# Reading a minibinder interface on a Nocardioides mycothiol-dependent enzyme

The surface this binder covers takes in arginine-bearing strands, a recess lined by leucine, tryptophan and histidine, an acidic stretch of helix and the C-terminal tail. It belongs to a maleylpyruvate isomerase family mycothiol-dependent enzyme from Nocardioides. The minibinder has 84 residues and meets it with three helices and their connecting loops.

Target sequence: MSNVLPPLALLDDLQHCDERLLRTVDTLSDDDLRADSLLPGWSRAHVLAHIALNGEGLAGVLEGLAADRDEPMYRSDEARDADIEALSASPGPALRERLDSAATRFREAAASAPDHGWERVVLRTPGRRAFPAHTVVERRHREVEIHHADLDAGYSPDDWPADFLERTFREVLQDRRDGPPVQLRTPEDEAVIGDGRGPTVTGSRADVTWWLLGRGTGTGLTCDTDLPALGAWR

Starting binder: SASFYDRLSPEDKRMLRNLVALLLMINDDGGDDPFSERMAAATGQPPMGRSPSQRAEIFRAFMDLLEEFLRRVFGPEAAALLRR

This is the structural model for those sequences.
């Protein structure tokens, strides 16, 4: 059994991401919060509610590791969806407070988790949807940064820290390596999806990564054919 | 007498729990991205599942751990039966 530890050095980076998200939230009126996000049928308030509840769920998982318990993120998928809807109806100040509290709780739980707890597998819901505990910090980091861009509130993948962008690019490439064949070119990268016997998609690492996440229409990308459809990531 | 599970050492119990967890991970990465869920609702297309290569990697990890578990609990002959 290998001794796998999370990249706890990322907690400082995550704190900066959490603070940037709150600064964006501070620019949004209650009317802005009710307006559409980039997620179909979800307002910005729904996205923020998800970010907060995801943080509480992952914090609870890590607190469970410290207590030697198998604590799932959510009681059920139905409870998760209902809680998001209920929290999304909150006024902006209440959403902001919930976001800040969840972010702080998560970072404290991650910093306090015992080294041996990270070897465990944790659950999204009871008895299902498992994932390795040592991935939780990176999962939270992606939740904050990707959904910050999903708000459509002036923050975009061009604003992502370079280290986050590199890790996300590599992760999504790994997930899609069996996908429809393409060749990928960025100033930093030469990569393929599938066997690479397909069109060449060229752009910045940020624009390619956004597209690989299933987001956007390919803004900033060029392709020697029509841009392939990838579908949603995860 | 105690159940099979109750007679296992603490380490063997951890291995068995990890085996179950790896099985749960084979087809689902535990993702929590509502974008995928909202796109599926809007389009009728399911979200991306775990790739065949990722499933194969998890299955290999499961088989490696299963072999070690069998060796510890039932001896090397039981573990050897997994080689195919």

All structures and binding changes here come from computation, and none has been observed experimentally. Each round applies mutations to the template, meaning the best design so far, and is judged against it.

## The strand face and the acidic loop

Round 1 combines L24Y/D28G/F35Y/E57S and gives a poorer predicted binder. In the template, binder D28 and E57 form salt bridges with target R129 and R177, while binder F35 rests on target L39, P40, G214 and R215. Glycine and serine cannot supply those charges, which may matter. However, the variant cannot be placed reliably, so its contacts are unknown and no single mutation takes the blame.

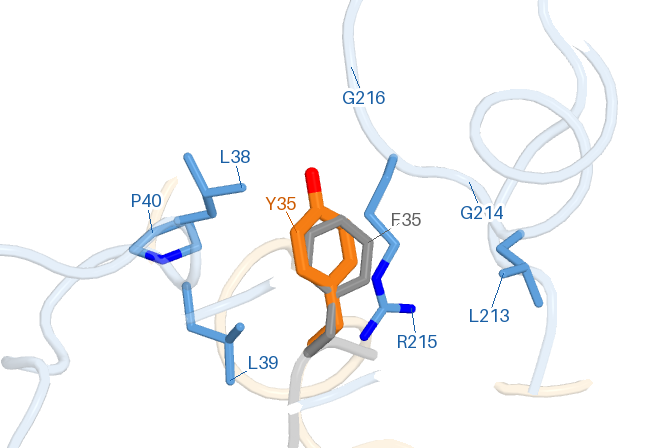
F35Y beside target L38, L39, P40, G214 and R215, with the old side chain gray, the new one orange and target residues blue. Throughout, dashed lines are the polar contacts of just the one model drawn; the text goes by what most predictions agree on, which may be fewer bonds.

Round 2 tries D28E, and predicted affinity is much higher. This position, in the loop after binder helix 1, keeps its salt bridge to target R129 but stops packing against it. The binder shifts, bringing its N18 onto target E119 and R120 and its L22 onto target V121, and taking its D33 away from the like charge of target D150. Glutamate's extra methylene plausibly preserves the ion pair while letting helix 1 settle. The D28E design becomes the template.

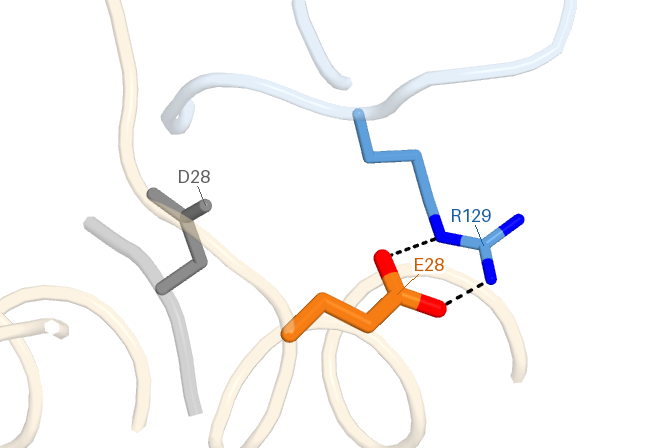
D28E next to target R129.

Round 3 puts L65D in helix 3, which is predicted to destabilize the complex. Both side chains lie against target E119, but aspartate sets a negative charge beside another, and binder N18 loses its contact with that same glutamate. Repulsion and the loss of nonpolar surface are likely contributors.

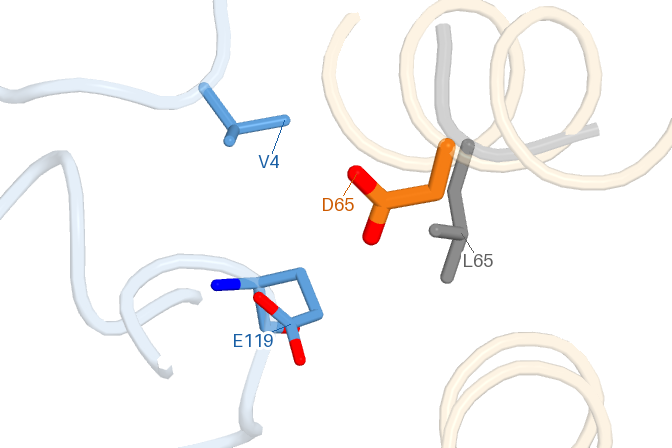
L65D with target V4 and E119.

In round 4, G30D is disfavored by the calculation. The loop glycine only grazes target R128 and A130. Aspartate also brushes target R124, F131 and R139, yet forms no salt bridge. Meanwhile binder D32 leaves target M73 and Y74, and binder R50 loses its hydrogen bond to the target R129 backbone. The loop may need glycine's conformational freedom to position its neighbors.

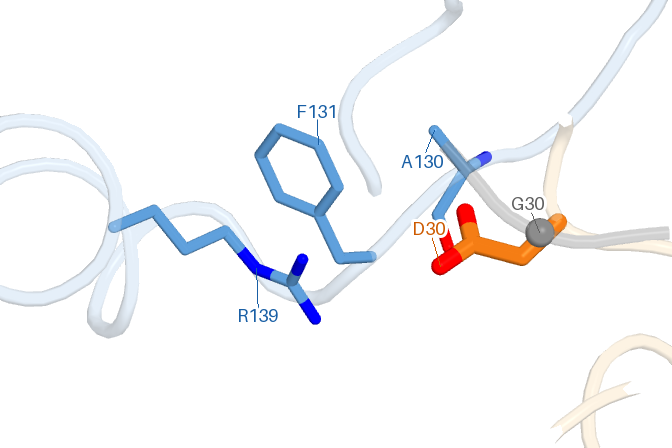
G30D near target A130, F131 and R139.

Round 5, D33E, leaves predicted affinity essentially unchanged. Where the loop aspartate touched target R234, glutamate also reaches target W233 and pairs with R215. But binder G31 and D32 give up hydrogen bonds to target R124 and N54, so gains and losses appear to cancel. The template keeps D33.

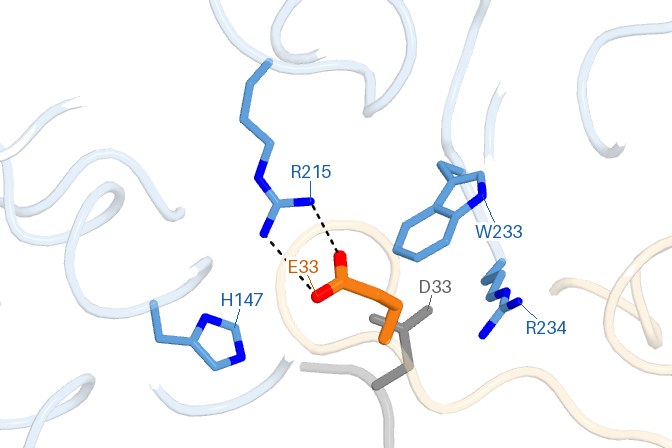
D33E among target H147, R215, W233 and R234.

## Helix 2 and the loop that follows

Round 6 brings F35Y/A42R/S53A/L65V, and the result is a far poorer predicted binder. Binder Y35 keeps the phenylalanine's contacts and adds a hydrogen bond to the target G214 backbone, while binder R42 and V65 still touch target P40 and E119, respectively. At the start of helix 3, S53A trades hydrogen bonding with target D175 for simple packing, and the binder moves. That trade is a reasonable suspect, though these mutations cannot be separated.

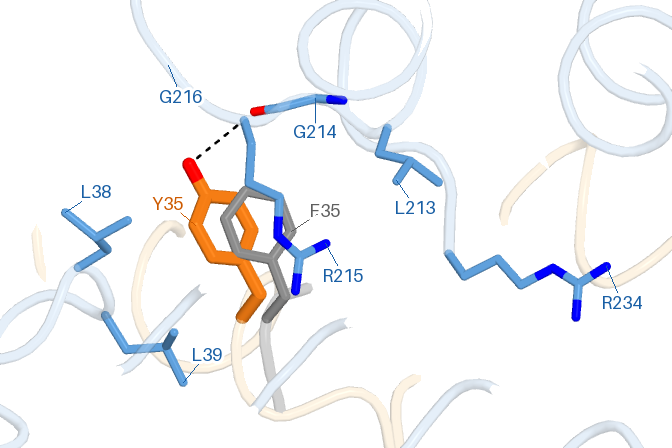
F35Y with target L38, L39, G214, R215 and R234.

With L16F/S36A/R38M/M39Q in round 7, predicted affinity is lower. Binder R38 had hydrogen-bonded to the backbone of target P40 while lying across L39, P40 and W42. Methionine packs with target L39, W42 and H147 but cannot donate that bond. As the pose changes, binder residue 39 also leaves P40, for target A232. Binder A36 meets target R234, and position 16 makes no lasting contact either way. Letting go of target P40 may explain the decline.

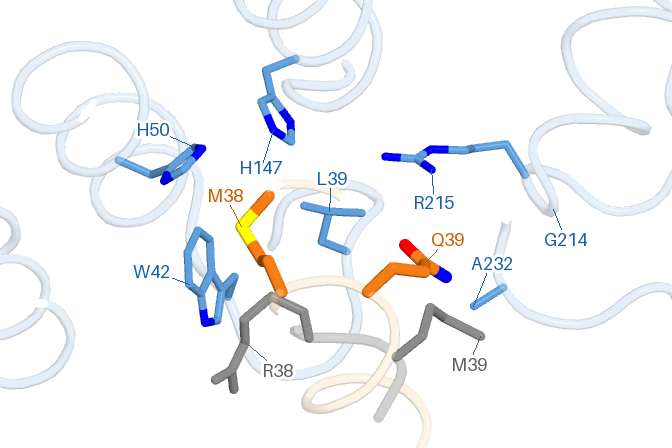
R38M and M39Q near target L39, W42, H147 and A232, with the old binder superimposed on the new pose.

Round 8 tests L22I/D29Y/P34K/R38K, a set strongly disfavored by the calculation. No trustworthy bound arrangement emerges, so only the old contacts offer clues. Binder P34 sat in the recess formed by target L39, W42, H50 and H147. A compact proline suits both that recess and the start of a helix, whereas lysine is long and costly to bury. R38K could also disturb the bond to target P40, but both explanations are conjecture.

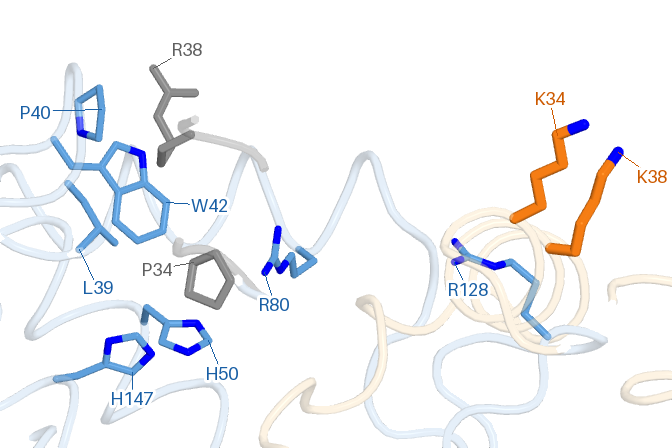
P34K and R38K near target L39, P40, W42, H50 and H147, with the variant superimposed on the earlier design's pose.

Round 9 makes the single mutation R50M, predicted to destabilize the complex severely. From the loop between helices 2 and 3, the binder's arginine hydrogen-bonds to the backbone of target R129 and A130. Methionine has no side-chain donor and finds no stable partner. Since little else changes, those bonds to the strand look like a major anchor.

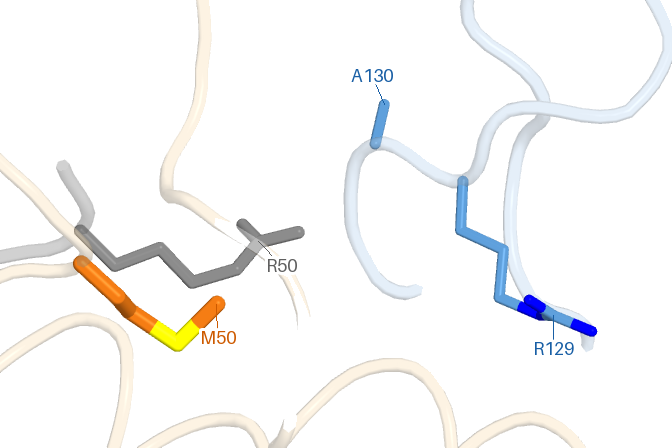
R50M beside target R129 and A130.

For round 10, S36A/E37D/P52A/S53A, predicted affinity is much lower. Binder E37 had formed salt bridges with target R80 and R124, and the shorter aspartate holds neither. Binder positions 52 and 53 both lose target D175, while position 36 stays marginal. In the altered pose, binder P34 also slips off target L39 and H147. Several attachments fail together, so their individual costs are unclear.

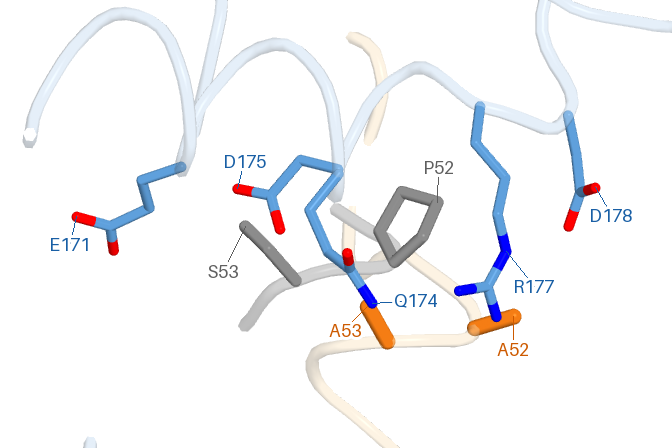
S53A and P52A with target E171, Q174, D175, R177 and D178.

## Along the strands and their arginines

Round 11 introduces L22Y in helix 1, and the calculation shows no real preference. Tyrosine retains leucine's packing against target V121 and P132 and adds a hydrogen bond to the target E119 backbone. Binder N18, however, comes away from target E119 and R120, perhaps offsetting the gain. Leucine stays in the template.

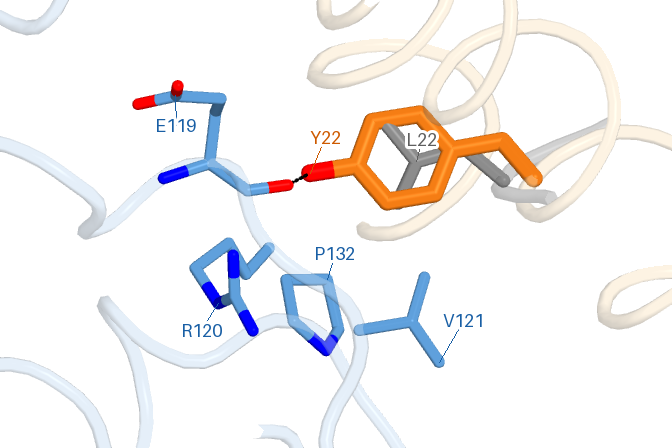
L22Y against target E119, R120, V121 and P132.

Round 12 tries E28G and yields a poorer predicted binder. The salt bridge to target R129 disappears, and glycine makes no consistent contact in its place. Together with round 2, this suggests that the position benefits from an acid, preferably one with glutamate's reach. Extra loop flexibility could add to the cost.

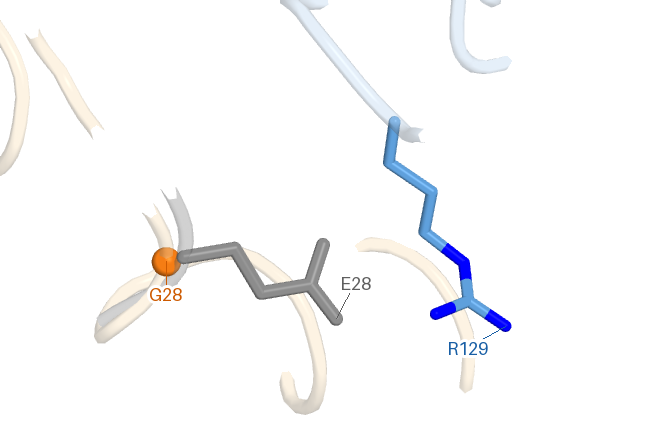
E28G next to target R129.

E37Q, in round 13, is heavily disfavored by the calculation. Glutamine is nearly the size of glutamate but neutral, and the salt bridges from helix 2 to target R80 and R124 vanish. The binder repositions, with its G31 and D32 losing hydrogen bonds to target R124 and N54. This isolated mutation points to charge as important, while the aspartate in round 10 hints that length matters too.

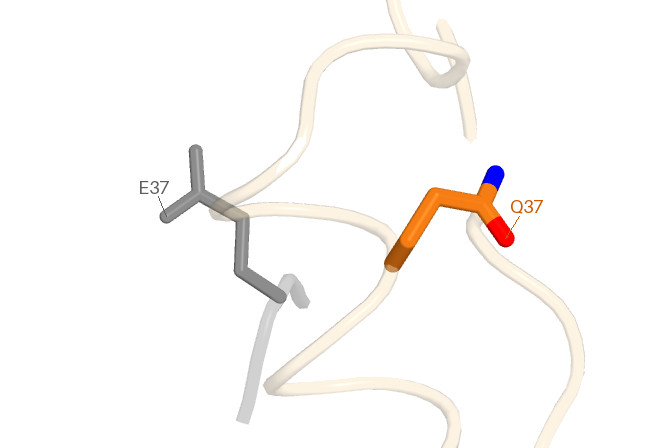
E37Q with the old binder superimposed on the new pose and no target residue near enough to draw.

## The target's tail and acidic helix

Round 14 combines D29P/F35Y/S36A/M48L and is predicted to stabilize the complex. Binder Y35 keeps target L39 and R215, adds L38 and P40, and hydrogen-bonds to the G214 backbone. Binder L48 touches target R234 as well as A232, which methionine already reached. Binder P29 and A36 remain peripheral, although proline may stiffen the loop and alanine suits a helix. Elsewhere, binder D32 gains salt bridges to target R139 and R234 and a backbone hydrogen bond with the latter, while helix 1 sheds some packing.

F35Y and S36A each appeared in disfavored combinations earlier, so the credit belongs to the set as a whole. All four mutations enter the template.

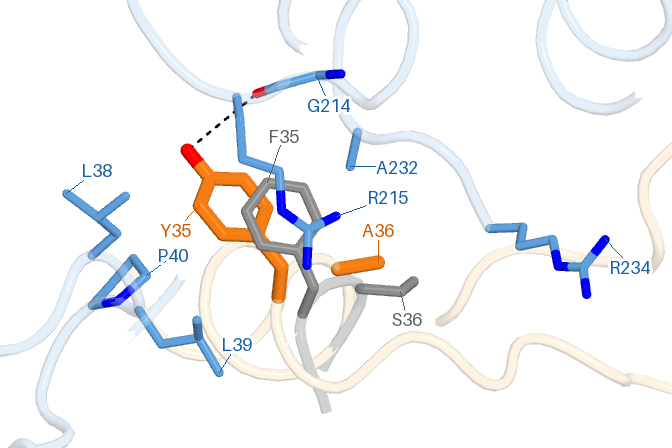
F35Y and S36A with target L38, L39, P40, G214, R215, A232 and R234.

Round 15 places P52E at the start of helix 3, and predicted affinity is lower. Proline lay against target Q174, D175 and R177. Glutamate gains a salt bridge to R177 but loses D175, and binder D32 and D33 lose contacts with target R234 and W233, respectively. The new ion pair apparently does not repay a looser hold on the tail, and proline's rigidity may also be missed.

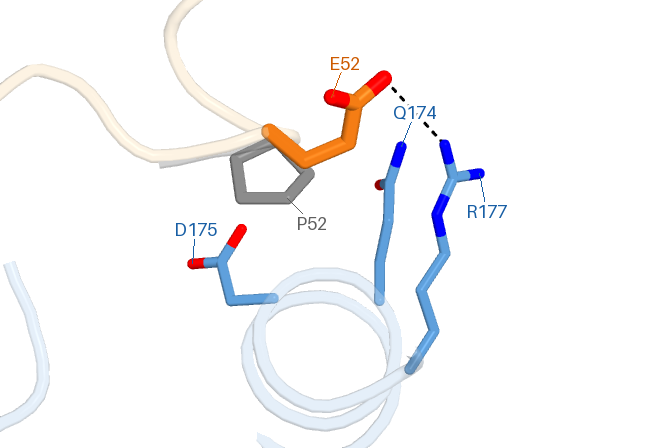
P52E beside target Q174, D175 and R177.

## What this surface wants from a binder

The best design overall comes from round 14. It carries D28E/D29P/F35Y/S36A/M48L and is a far better predicted binder than the starting design.

Final binder: SASFYDRLSPEDKRMLRNLVALLLMINEPGGDDPYAERMAAATGQPPLGRSPSQRAEIFRAFMDLLEEFLRRVFGPEAAALLRR

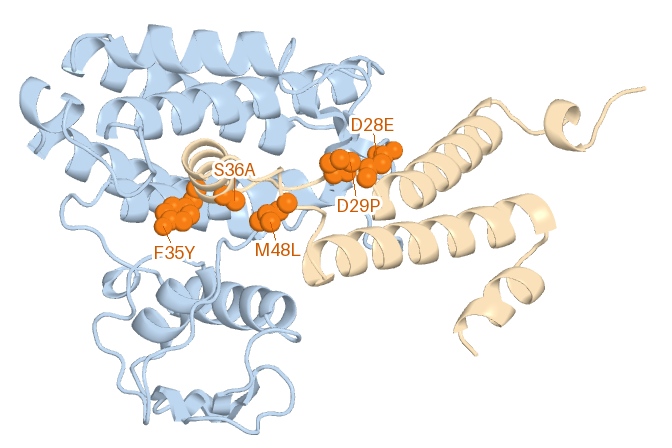
The whole final complex, with the target pale blue, the binder pale orange and side chains that differ from the start as orange spheres.

The predictions most clearly favor three precisely placed charged side chains on the binder, each tested by itself. These are glutamate at 37 for target R80 and R124, glutamate at 28 for target R129, and arginine at 50 for the backbone of target R129 and A130.

Support for the other positions comes largely from contacts and combined mutations, so it is less certain. On helix 2, the favored design fits a compact P34 against target W42, H50 and H147, lays an aromatic Y35 by target L39 and R215, and bonds R38 to the target P40 backbone. The binder's acidic D32 and D33 face target R139, R215 and R234, with its nonpolar L48 against the tail. Helix 3 opens with a rigid P52 and a hydrogen-bonding S53 at target D175.

The calculations tolerate tyrosine at binder position 22 and glutamate at 33, without benefit. They argue against removing the charged anchors, and against adding acids simply because the target is rich in arginine: G30D, P52E and L65D each lower predicted affinity. On this surface, weigh any new salt bridge or hydrogen bond against the contacts it displaces.